# Walking an antibody across a single-stranded DNA-binding protein

The surface covered by this antibody Fv is a patch of β-strands, their adjoining loops and a short stretch of helix, with both acidic and basic side chains exposed. It belongs to the single-stranded DNA-binding protein from Thermoprotei.

Target sequence: MGKEVKIKDLKPGMDNITVKVRVLEASKPKVIQTRKGSRVISEALVGDETGRTRMTLWGRKAGSIKAGEVIRLKKAFVTAFRGVAQLNIGKQGEIVRLDDSEVVASNKIPENSPKAETSRRPYKRMPFKKFGGKGGRRE

Starting antibody: VH: QVQLQQSGAELARPGASVKLSCKATGYTFTNYAMQWVKQRPGQGMEWIGAIDTYDGIIRYTQKFKGKATLTADKSSSTAFMQLRSLASEDSAVYYCARGGEHPFPTTIYYWGQGTTLTVSS VL: QAVVTQESALTTSPGETVTLTCRSSTGAVTTLNYANWVQEKPDHLFTGLIGGTSNRNPGVPARFSGSLIGDKAALTITGAQTEDEAIYFCALNYNKIWVFGGGTKLTVL

Backbone model:
């Protein structure tokens, strides 16, 4: 359905994308505070044959994956975090388990992450709201 | 291939300072903290501290506060450790090691080859 | 302040299973100490084997496993090989500060 995107090609602002990845690490759920109140998230490191990046799992998705799994993410979106394009899967997203053979083994996943390319459109950044991406990014 | 290439051996006099380097290749430098470890024969391994290579935040073991200064240069993917007021007990092999990626700071998997520092009069 | 203690030396034979342990002076080792196991081979060659208690570094042989056993972190080598002769360091994390143990010299005869 949505275009399948490789990790190296992720850019902040992408929405409704499909990505096929191996889970390298996954955290337990935690509560964070955002402008709109408390939210539950978990975090993961995921990758394919082209690279790796962080992923945030929002709400009911939090804690739903574990290291070693091979998954397809549907309706994922991409934000910038610490200069890197990262994945997000939220309420409208879907996580589908796949066969182990569909993504390369963990030791073959490159250690590089896609840089956030935030300077592509410098003139149409108005009007403003608080920067931080979807889900109340913090640092 | 993750590689950490450290600068060459150093010979220094007491009271001097030295600056050791650790060049990282094969990964996104700002995703991982850089850690520094001291090894002396018979004294095992001592963790000196770590620097977050994205924002420059540093943690030290108390013993090394004031002795070591950690920095990182994003543009060259190089971490540095300066040791000041050198004394004979600073003679050791110093390693850089890549920390875990935020938020997973739980690994010390990849090590540099070490830099030998000799402090002699 | 914390002291991390390891066996100073252990001897095993090829094909045997050997377990190295890592004790904390502050109490039981838990997953919040993120135990790491690092191998030192001759000429200061360091390789991280295990991190976060039980996660194997990709590319490390499957005979190496990490766990908690009782109050200690443990590195188990199942079917030791002659090339496993090395010094093995444990590191424990205490609120973002790492402390290394004294290392275990493993001899494989």
């Amino acid at each position: 359905m949505g275009k399948e995107v490789k990790i190296k090609d992720l850019k902040p602002g992408m929405d409704n994308i499909t990505v096929k990845v191996r889970v390298l690490e996954a955290s337990k759920p935690k509560v964070i505070q955002t402008r709109k109140g408390s939210r539950v998230i978990s975090e993961a490191l995921v990758g394919d044959e082209t690279g790796r990046t962080r992923m945030t799992l929002w709400g009911r998705k939090a804690g739903s994956i574990k290291a070693g799994e091979v998954i397809r993410l549907k309706k994922a979106f991409v934000t910038a975090f610490r200069g890197v394009a990262q994945l997000n899967i939220g309420k409208q997203g879907e996580i589908v388990r796949l066969d182990d053979s569909e993504v390369v083994a963990s030791n073959k996943i490159p250690e590089n992450s896609p840089k956030a390319e935030t300077s592509r459109r410098p003139y149409k950044r108005m009007p403003f709201k608080k920067f931080g991406g979807k889900g109340g990014r913090r640092e | 291939q993750v590689q950490l290439q450290q600068s060459g051996a150093e010979l220094a006099r007491p009271g001097a300072s030295v600056k050791l380097s650790c060049k990282a290749t094969g990964y996104t430098f700002t995703n991982y903290a850089m850690q520094w470890v001291k090894q002396r024969p018979g004294q095992g391994m001592e963790w000196i501290g770590a620097i977050d290579t994205y924002d420059g935040i540093i943690r030290y073991t108390q013993k090394f506060k004031g002795k070591a200064t950690l920095t990182a240069d994003k543009s060259s993917s190089t971490a540095f450790m300066q040791l000041r007021s050198l004394a004979s007990e600073d003679s050791a092999v110093y390693y850089c090691a890549r920390g875990g990626e935020h938020p997973f700071p739980t690994t010390i998997y990849y090590w540099g080859q070490g830099t030998t520092l000799t402090v002699s009069s | 302040q914390a002291v991390v203690t390891q066996e100073s030396a252990l001897t095993t034979s090829p094909g045997e299973t050997v377990t190295l342990t890592c004790r904390s002076s502050t109490g039981a080792v838990t997953t919040l100490n993120y135990a790491n196991w690092v191998q030192e081979k001759p000429d200061h060659l360091f390789t991280g084997l295990i991190g976060g208690t039980s996660n194997r570094n990709p590319g490390v042989p499957a005979r190496f496993s990490g766990s908690l056993i009782g109050d200690k972190a443990a590195l188990t080598i199942t079917g030791a090989q002659t090339e496993d002769e090395a010094i093995y360091f444990c590191a424990l994390n205490y609120n973002k500060i790492w402390v290394f143990g004294g290392g275990t010299k493993l001899t494989v005869l």

All structures and outcomes here were computed, and none was confirmed by experiment. Antibody residues carry HC (heavy chain) or LC (light chain), and unprefixed residues are the target's. Numbering runs sequentially along each chain and follows no antibody scheme.

In the starting model, CDR-H3 lay across the target near E25, E43, R54 and F81. CDR-H2 met the loop residue R82, and CDR-H1 reached E111 and S113.

## 1. HC R98K

HC R98, at the base of CDR-H3, formed a salt bridge with E111 and was changed to lysine. In the prediction, the mutant looked like a step backward from the starting design and was dropped.

Lysine still made the salt bridge, so the contacts alone did not explain the loss. Arginine's longer reach and flat guanidinium group may fit this carboxylate better than an amine does.

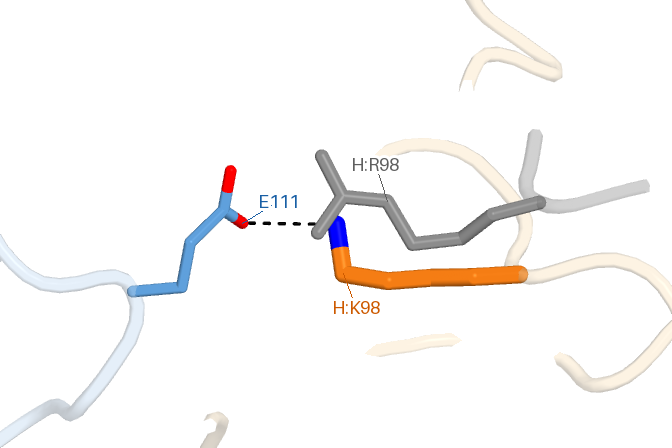
HC R98K beside target E111, with the old side chain gray, the new one orange and the target blue. These views use one predicted model apiece and draw its polar contacts as dashes; a bond that most other predictions lack is treated as absent in the text.

## 2. HC E101F

This mutation put phenylalanine in place of a CDR-H3 glutamate that had formed a salt bridge with R54. Predicted binding improved greatly, and the variant became the best design so far.

The ring lay against L45, R52, T53 and R54. Elsewhere, HC H102 reached R82 and HC T106 hydrogen-bonded to E25, while HC Y27 left E111. Covering leucine and the hydrocarbon stems of arginines was probably worth more than a charge pair that had to compete with water.

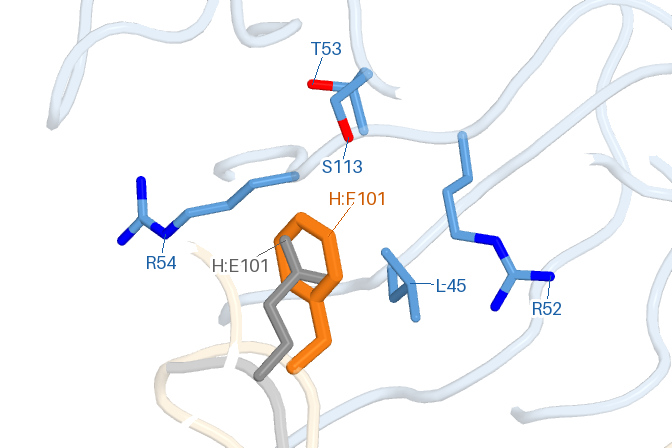
HC E101F with target L45, R52, T53, R54 and S113.

## 3. HC G26E, HC Y32N and HC Y54I

In CDR-H1, HC G26 grazed E111 and HC Y32 hydrogen-bonded to it, while HC Y54 in CDR-H2 rested on R82. Replacing all three was computed to be strongly unfavorable, and the variant was discarded.

The antibody shifted on the target. HC N32 had no lasting partner, HC E26 skimmed E111 and N112, and HC I54 still touched R82. Losing the tyrosine hydrogen bond or bringing an acid near E111 could have hurt, but these effects were not separated.

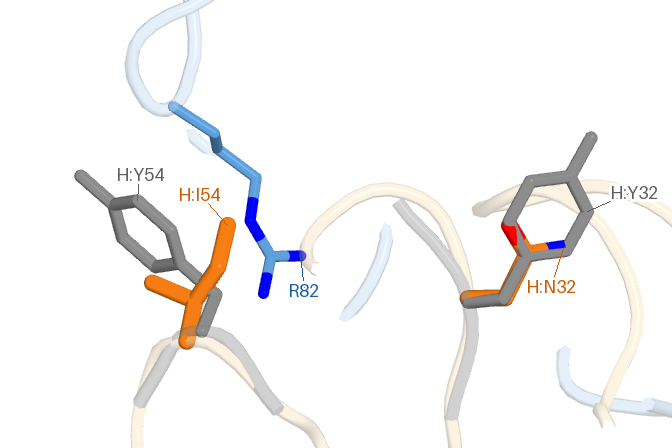
HC Y54I and HC Y32N with target R82, the old antibody laid onto the new pose.

## 4. HC T106I

HC T106 in CDR-H3, which leaned on E25 and hydrogen-bonded to it, became isoleucine. The modelled result looked like a setback, so threonine stayed.

Isoleucine found no stable contact, and HC F101 lost touch with R52. A larger, wholly nonpolar side chain probably had little to offer the nearby carboxylate.

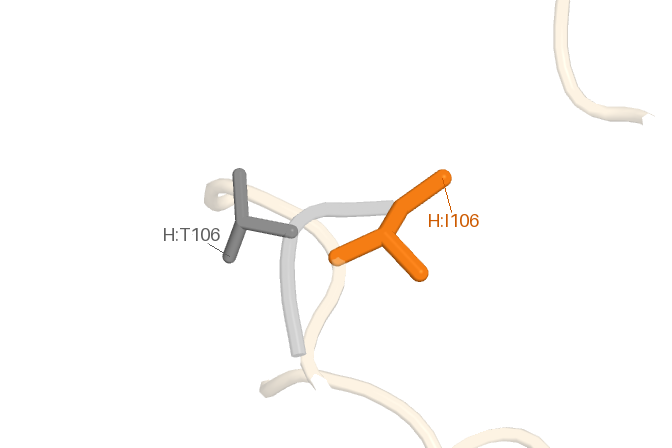
HC T106I, the old antibody laid onto the new pose, with no target residue near enough to draw.

## 5. HC T106G, LC L32F and LC N57R

HC T106 held its hydrogen bond to E25, LC L32 in CDR-L1 only brushed K28, and LC N57 in CDR-L2 had no regular partner. With all three mutated, binding was predicted to improve, and this became the best design so far.

LC F32 settled against S27 and K28, whereas HC G106 just reached E25 and LC R57 just reached N107. HC H102 gained hydrogen bonds to R82 and, through its backbone, to R54, although CDR-H1 lost those to E111 and S113. The new ring was a plausible contributor, but this variant alone could not assign credit.

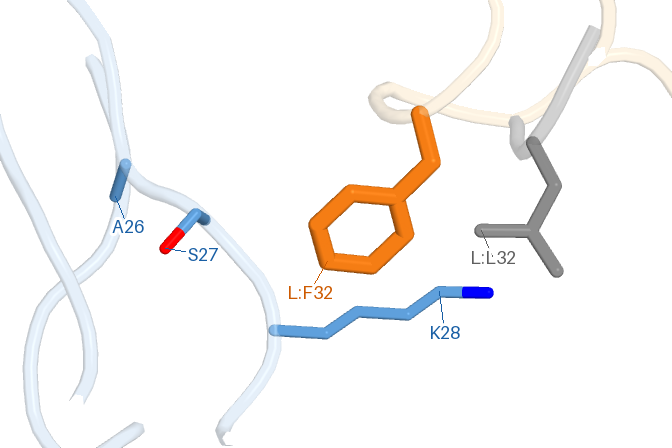
LC L32F with target A26, S27 and K28.

## 6. HC H102R

Arginine replaced a CDR-H3 histidine that lay against F81 and R82 and hydrogen-bonded to R82 and R54. The prediction was unfavorable, and histidine was kept.

HC R102 still touched R82, but the hydrogen bonds and the F81 contact were gone. Two positive charges now sat close together, making repulsion a likely part of the cost.

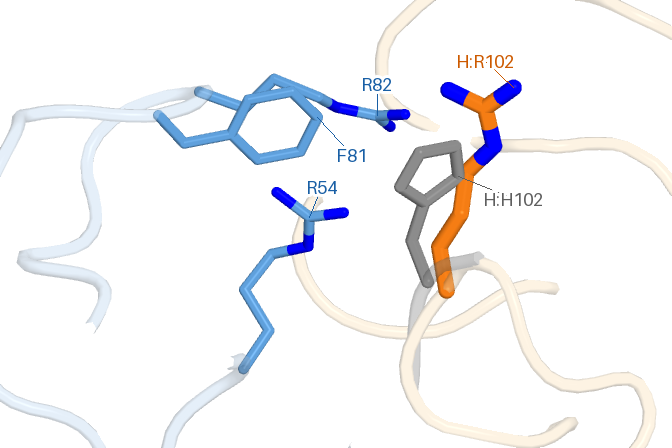
HC H102R with target R54, F81 and R82.

## 7. LC F32L

LC F32, resting on S27 and K28, was returned to leucine. The reversion looked like a step backward in the model, so phenylalanine remained.

Leucine made only glancing contact with K28, and HC F101 and HC H102 lost interactions with R54. This isolated one mutation from variant 5 and showed that the ring contributed to the predicted binding, probably because its broad face covers the loop and the lysine's carbon chain better.

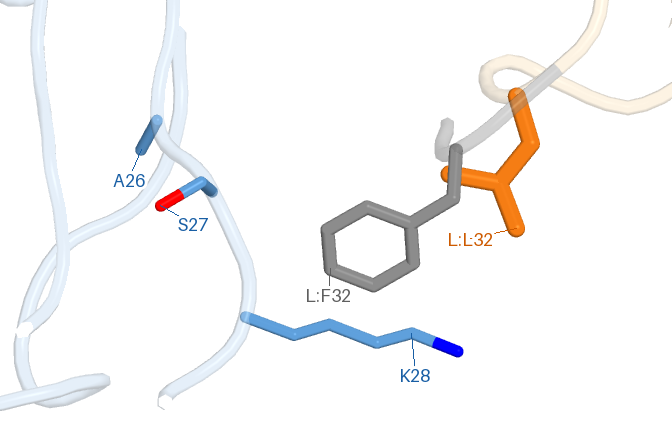
LC F32L with target A26, S27 and K28.

## 8. LC Y34I

LC Y34 in CDR-L1, which lay against E25, became isoleucine. Predicted binding was about unchanged, and the best design so far kept its tyrosine.

Isoleucine did not hold on to the target, and other contacts lapsed, including that of HC F104 with A26. Apparently these interactions added little, a reminder that a visible contact need not be an important one.

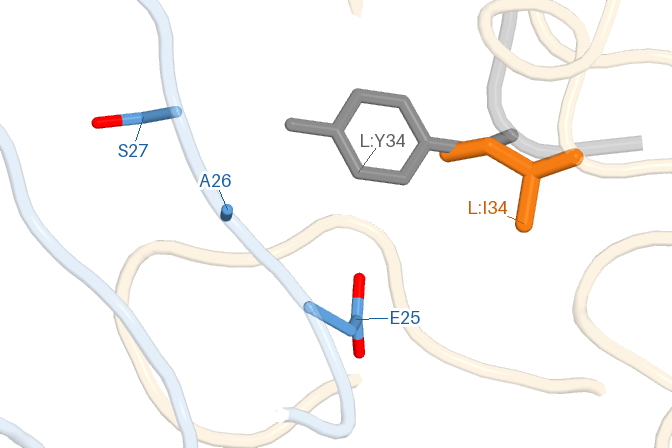
LC Y34I with target E25, A26 and S27.

## 9. HC D52N, HC D55I and HC Y109K

The CDR-H2 aspartates HC D52 and HC D55 both formed salt bridges with R82, and HC Y109 in CDR-H3 grazed E111. Mutating the three together was predicted to be very unfavorable, and none was retained.

HC N52 scarcely reached R82, HC I55 lay against it, and HC K109 had no steady partner. CDR-H3 also lost contacts with R54 and F81. Removing the negative charges around R82 is the likeliest cause, though neither aspartate was tested alone.

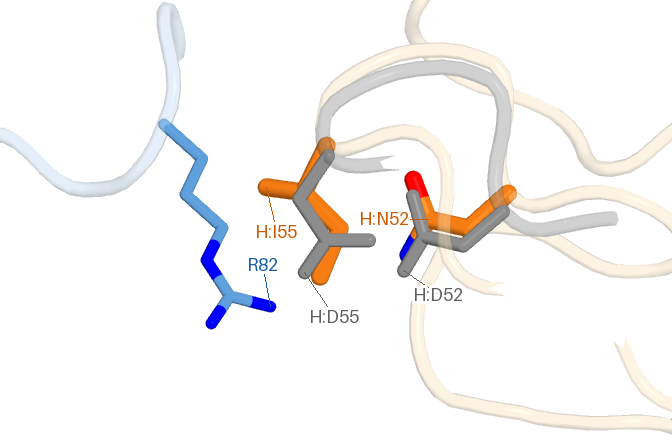
HC D55I and HC D52N with target R82.

## 10. HC G106Y

HC G106, in light contact with E25, became tyrosine. The mutant looked worse in the prediction, and glycine stayed.

The ring found no lasting partner, and HC F101 moved from R54 to T53 and V84. Together with the isoleucine result, this suggested that bulk here disturbs the loop without adding useful contact.

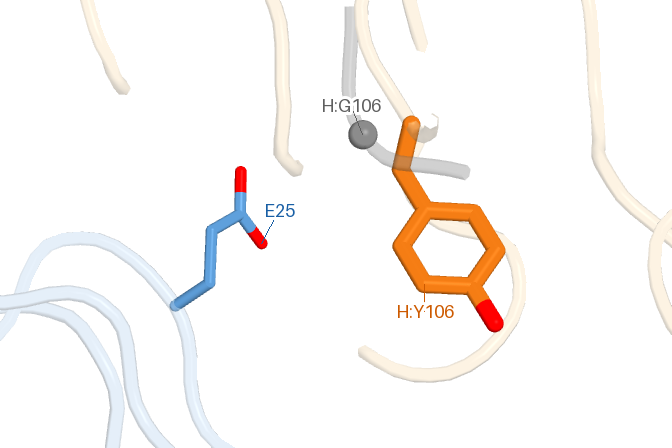
HC G106Y with target E25.

## 11. HC D52E, HC F101N and HC F104Y

HC D52 paired with R82, and HC F101 touched L45, R54 and S113. HC F104, also in CDR-H3, covered E25 to S27 and E43 to L45. With all three replaced, predicted binding weakened sharply, and the variant was set aside.

The antibody could not be placed reliably, so no new contacts could be read. Adding polarity at both phenylalanine positions may have spoiled the packing around L45, but the longer acid could also have mattered.

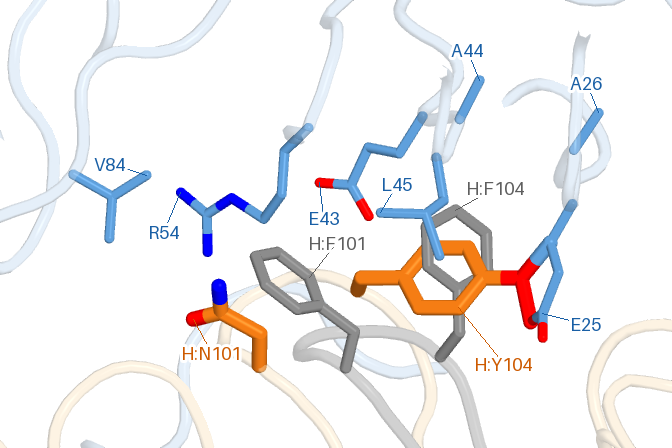
HC F104Y and HC F101N with target E25, A26, E43, A44, L45, R54 and V84.

## 12. HC F101G, HC G106R and LC F32V

These mutations removed the HC F101 ring from L45, R54 and S113, enlarged HC G106 beside E25, and took the LC F32 ring off S27 and K28. The computed effect was strongly unfavorable, and nothing was carried forward.

None of the new residues kept a stable contact. The antibody shifted, with CDR-H1 regaining contacts at E111 and S113. Losing both rings probably removed much of the packing, and arginine may have crowded the loop.

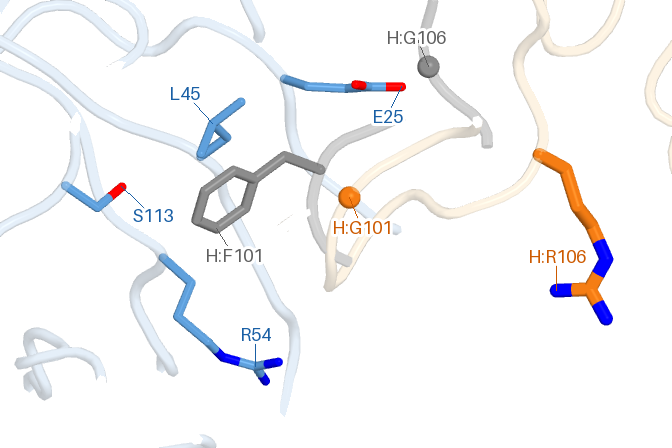
HC F101G and HC G106R with target E25, L45, R54 and S113.

## 13. HC P103V

HC P103 in CDR-H3, which rested on E43, became valine. Honestly, the prediction looked like a wash, and the mutation was not adopted.

Valine skimmed E43, R54, F81 and R82. HC F101 traded R54 for V84, HC F104 reached R54, and the HC G106 backbone bonded to E25, while HC H102 lost hydrogen bonds. These gains and losses may have cancelled.

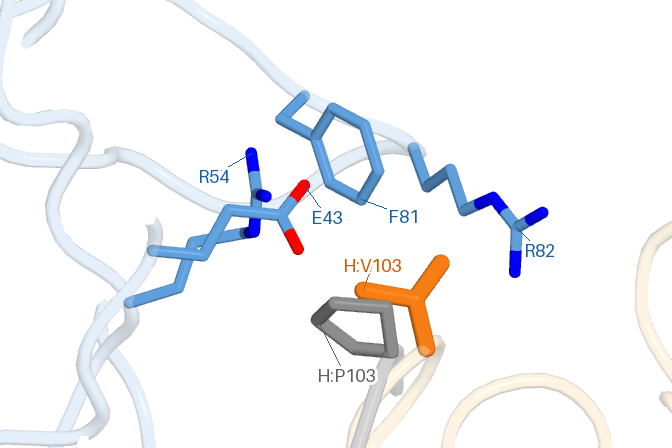
HC P103V with target E43, R54, F81 and R82.

## 14. HC P103T

The same proline, still against E43, became threonine. Predicted binding improved, making this the best design so far.

Threonine touched E43, R54 and R82 only lightly. HC F101 and HC H102 gained V84, and HC F104 took over the R54 contact from HC F101. HC H102 lost its bond to R82 and now bonded to R54 through its side chain instead of its backbone. Valine had caused a similar rearrangement, so the contacts did not clearly explain the difference. A hydroxyl may simply suit these charged neighbors better than a methyl group.

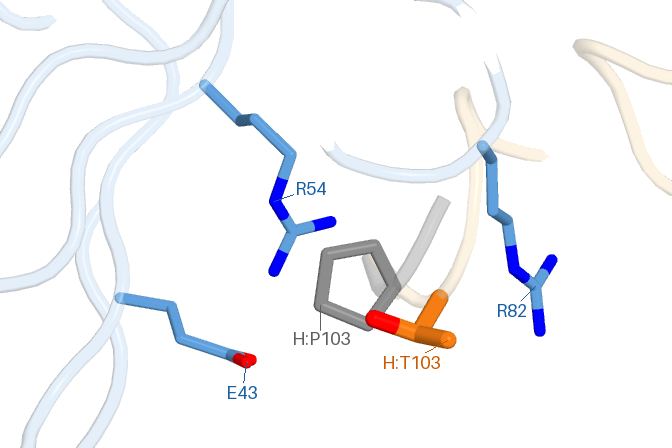
HC P103T with target E43, R54 and R82.

## 15. HC F101A

HC F101, now against L45, V84 and S113, was trimmed to alanine. In the model this looked like a step backward, and the ring was kept.

Alanine made no steady contact, and HC H102 and HC F104 both lost interactions with R54. The gain in variant 2 therefore probably involved the ring itself, beyond any benefit of removing glutamate.

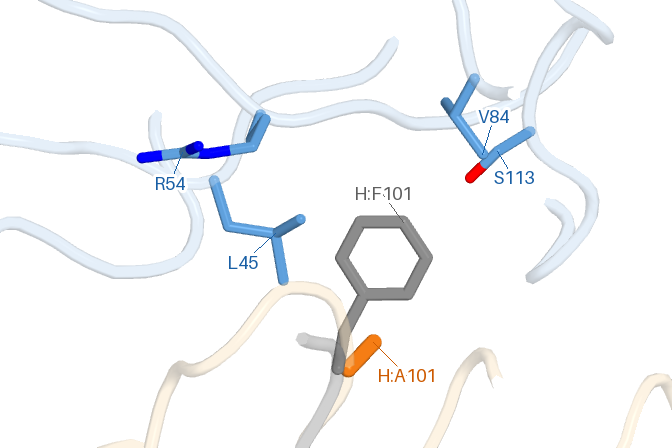
HC F101A with target L45, R54, V84 and S113.

## 16. HC H102F, HC T103F and LC N55S

HC H102 hydrogen-bonded to R54 and touched F81, R82 and V84, while HC T103 grazed E43, R54 and R82. LC N55 in CDR-L2 bonded to the L24 backbone and lay against L24 and S106. Replacing all three weakened predicted binding, and the variant was dropped.

HC F102 kept histidine's neighbors without its hydrogen bond, HC F103 met F81 and R82, and LC S55 hardly reached L24 and S106. The added aromatic contact perhaps failed to repay the lost hydrogen bonds, though no single mutation could be blamed.

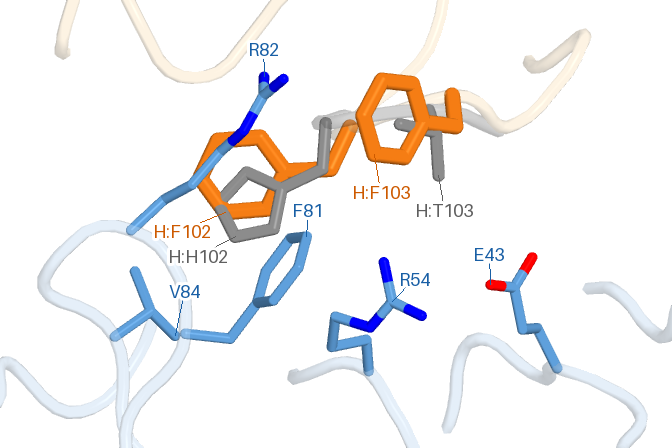
HC H102F and HC T103F with target E43, R54, F81, R82 and V84.

## The final design and what the target wants

Variant 14 was the best overall, carrying HC E101F, HC P103T, HC T106G, LC L32F and LC N57R. It was predicted to bind far better than the starting antibody, with a confidently modelled interface.

Final antibody: VH: QVQLQQSGAELARPGASVKLSCKATGYTFTNYAMQWVKQRPGQGMEWIGAIDTYDGIIRYTQKFKGKATLTADKSSSTAFMQLRSLASEDSAVYYCARGGFHTFPGTIYYWGQGTTLTVSS VL: QAVVTQESALTTSPGETVTLTCRSSTGAVTTFNYANWVQEKPDHLFTGLIGGTSNRRPGVPARFSGSLIGDKAALTITGAQTEDEAIYFCALNYNKIWVFGGGTKLTVL

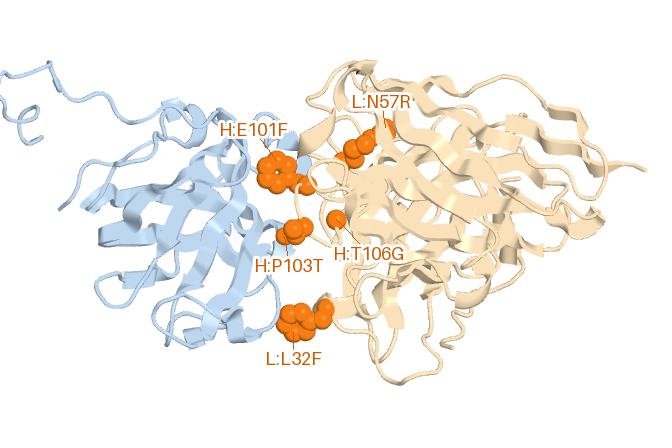
The whole final complex, with the target pale blue, the antibody pale orange and the side chains that differ from the start as orange spheres.

Despite this target's many charges, the predictions favor aromatic packing: phenylalanine at HC 101 over L45 and V84, and at LC 32 against S27 and K28. Single mutations support both. HC F104 also covers a central patch, though it was never changed alone.

Around these rings, the predictions favor matched polar partners, namely arginine at HC 98 for E111 and histidine at HC 102 between R54 and R82. Aspartates at HC 52 and HC 55 for R82, and asparagine at LC 55 for the L24 backbone, also look worth keeping, although that evidence comes from combined mutations. Small residues suit HC 103 and HC 106, where the final design has threonine and glycine.

The predictions argue against shrinking the rings at HC 101 and LC 32, adding bulk at HC 106, placing a positive charge beside R82, or stripping away that arginine's acidic partners.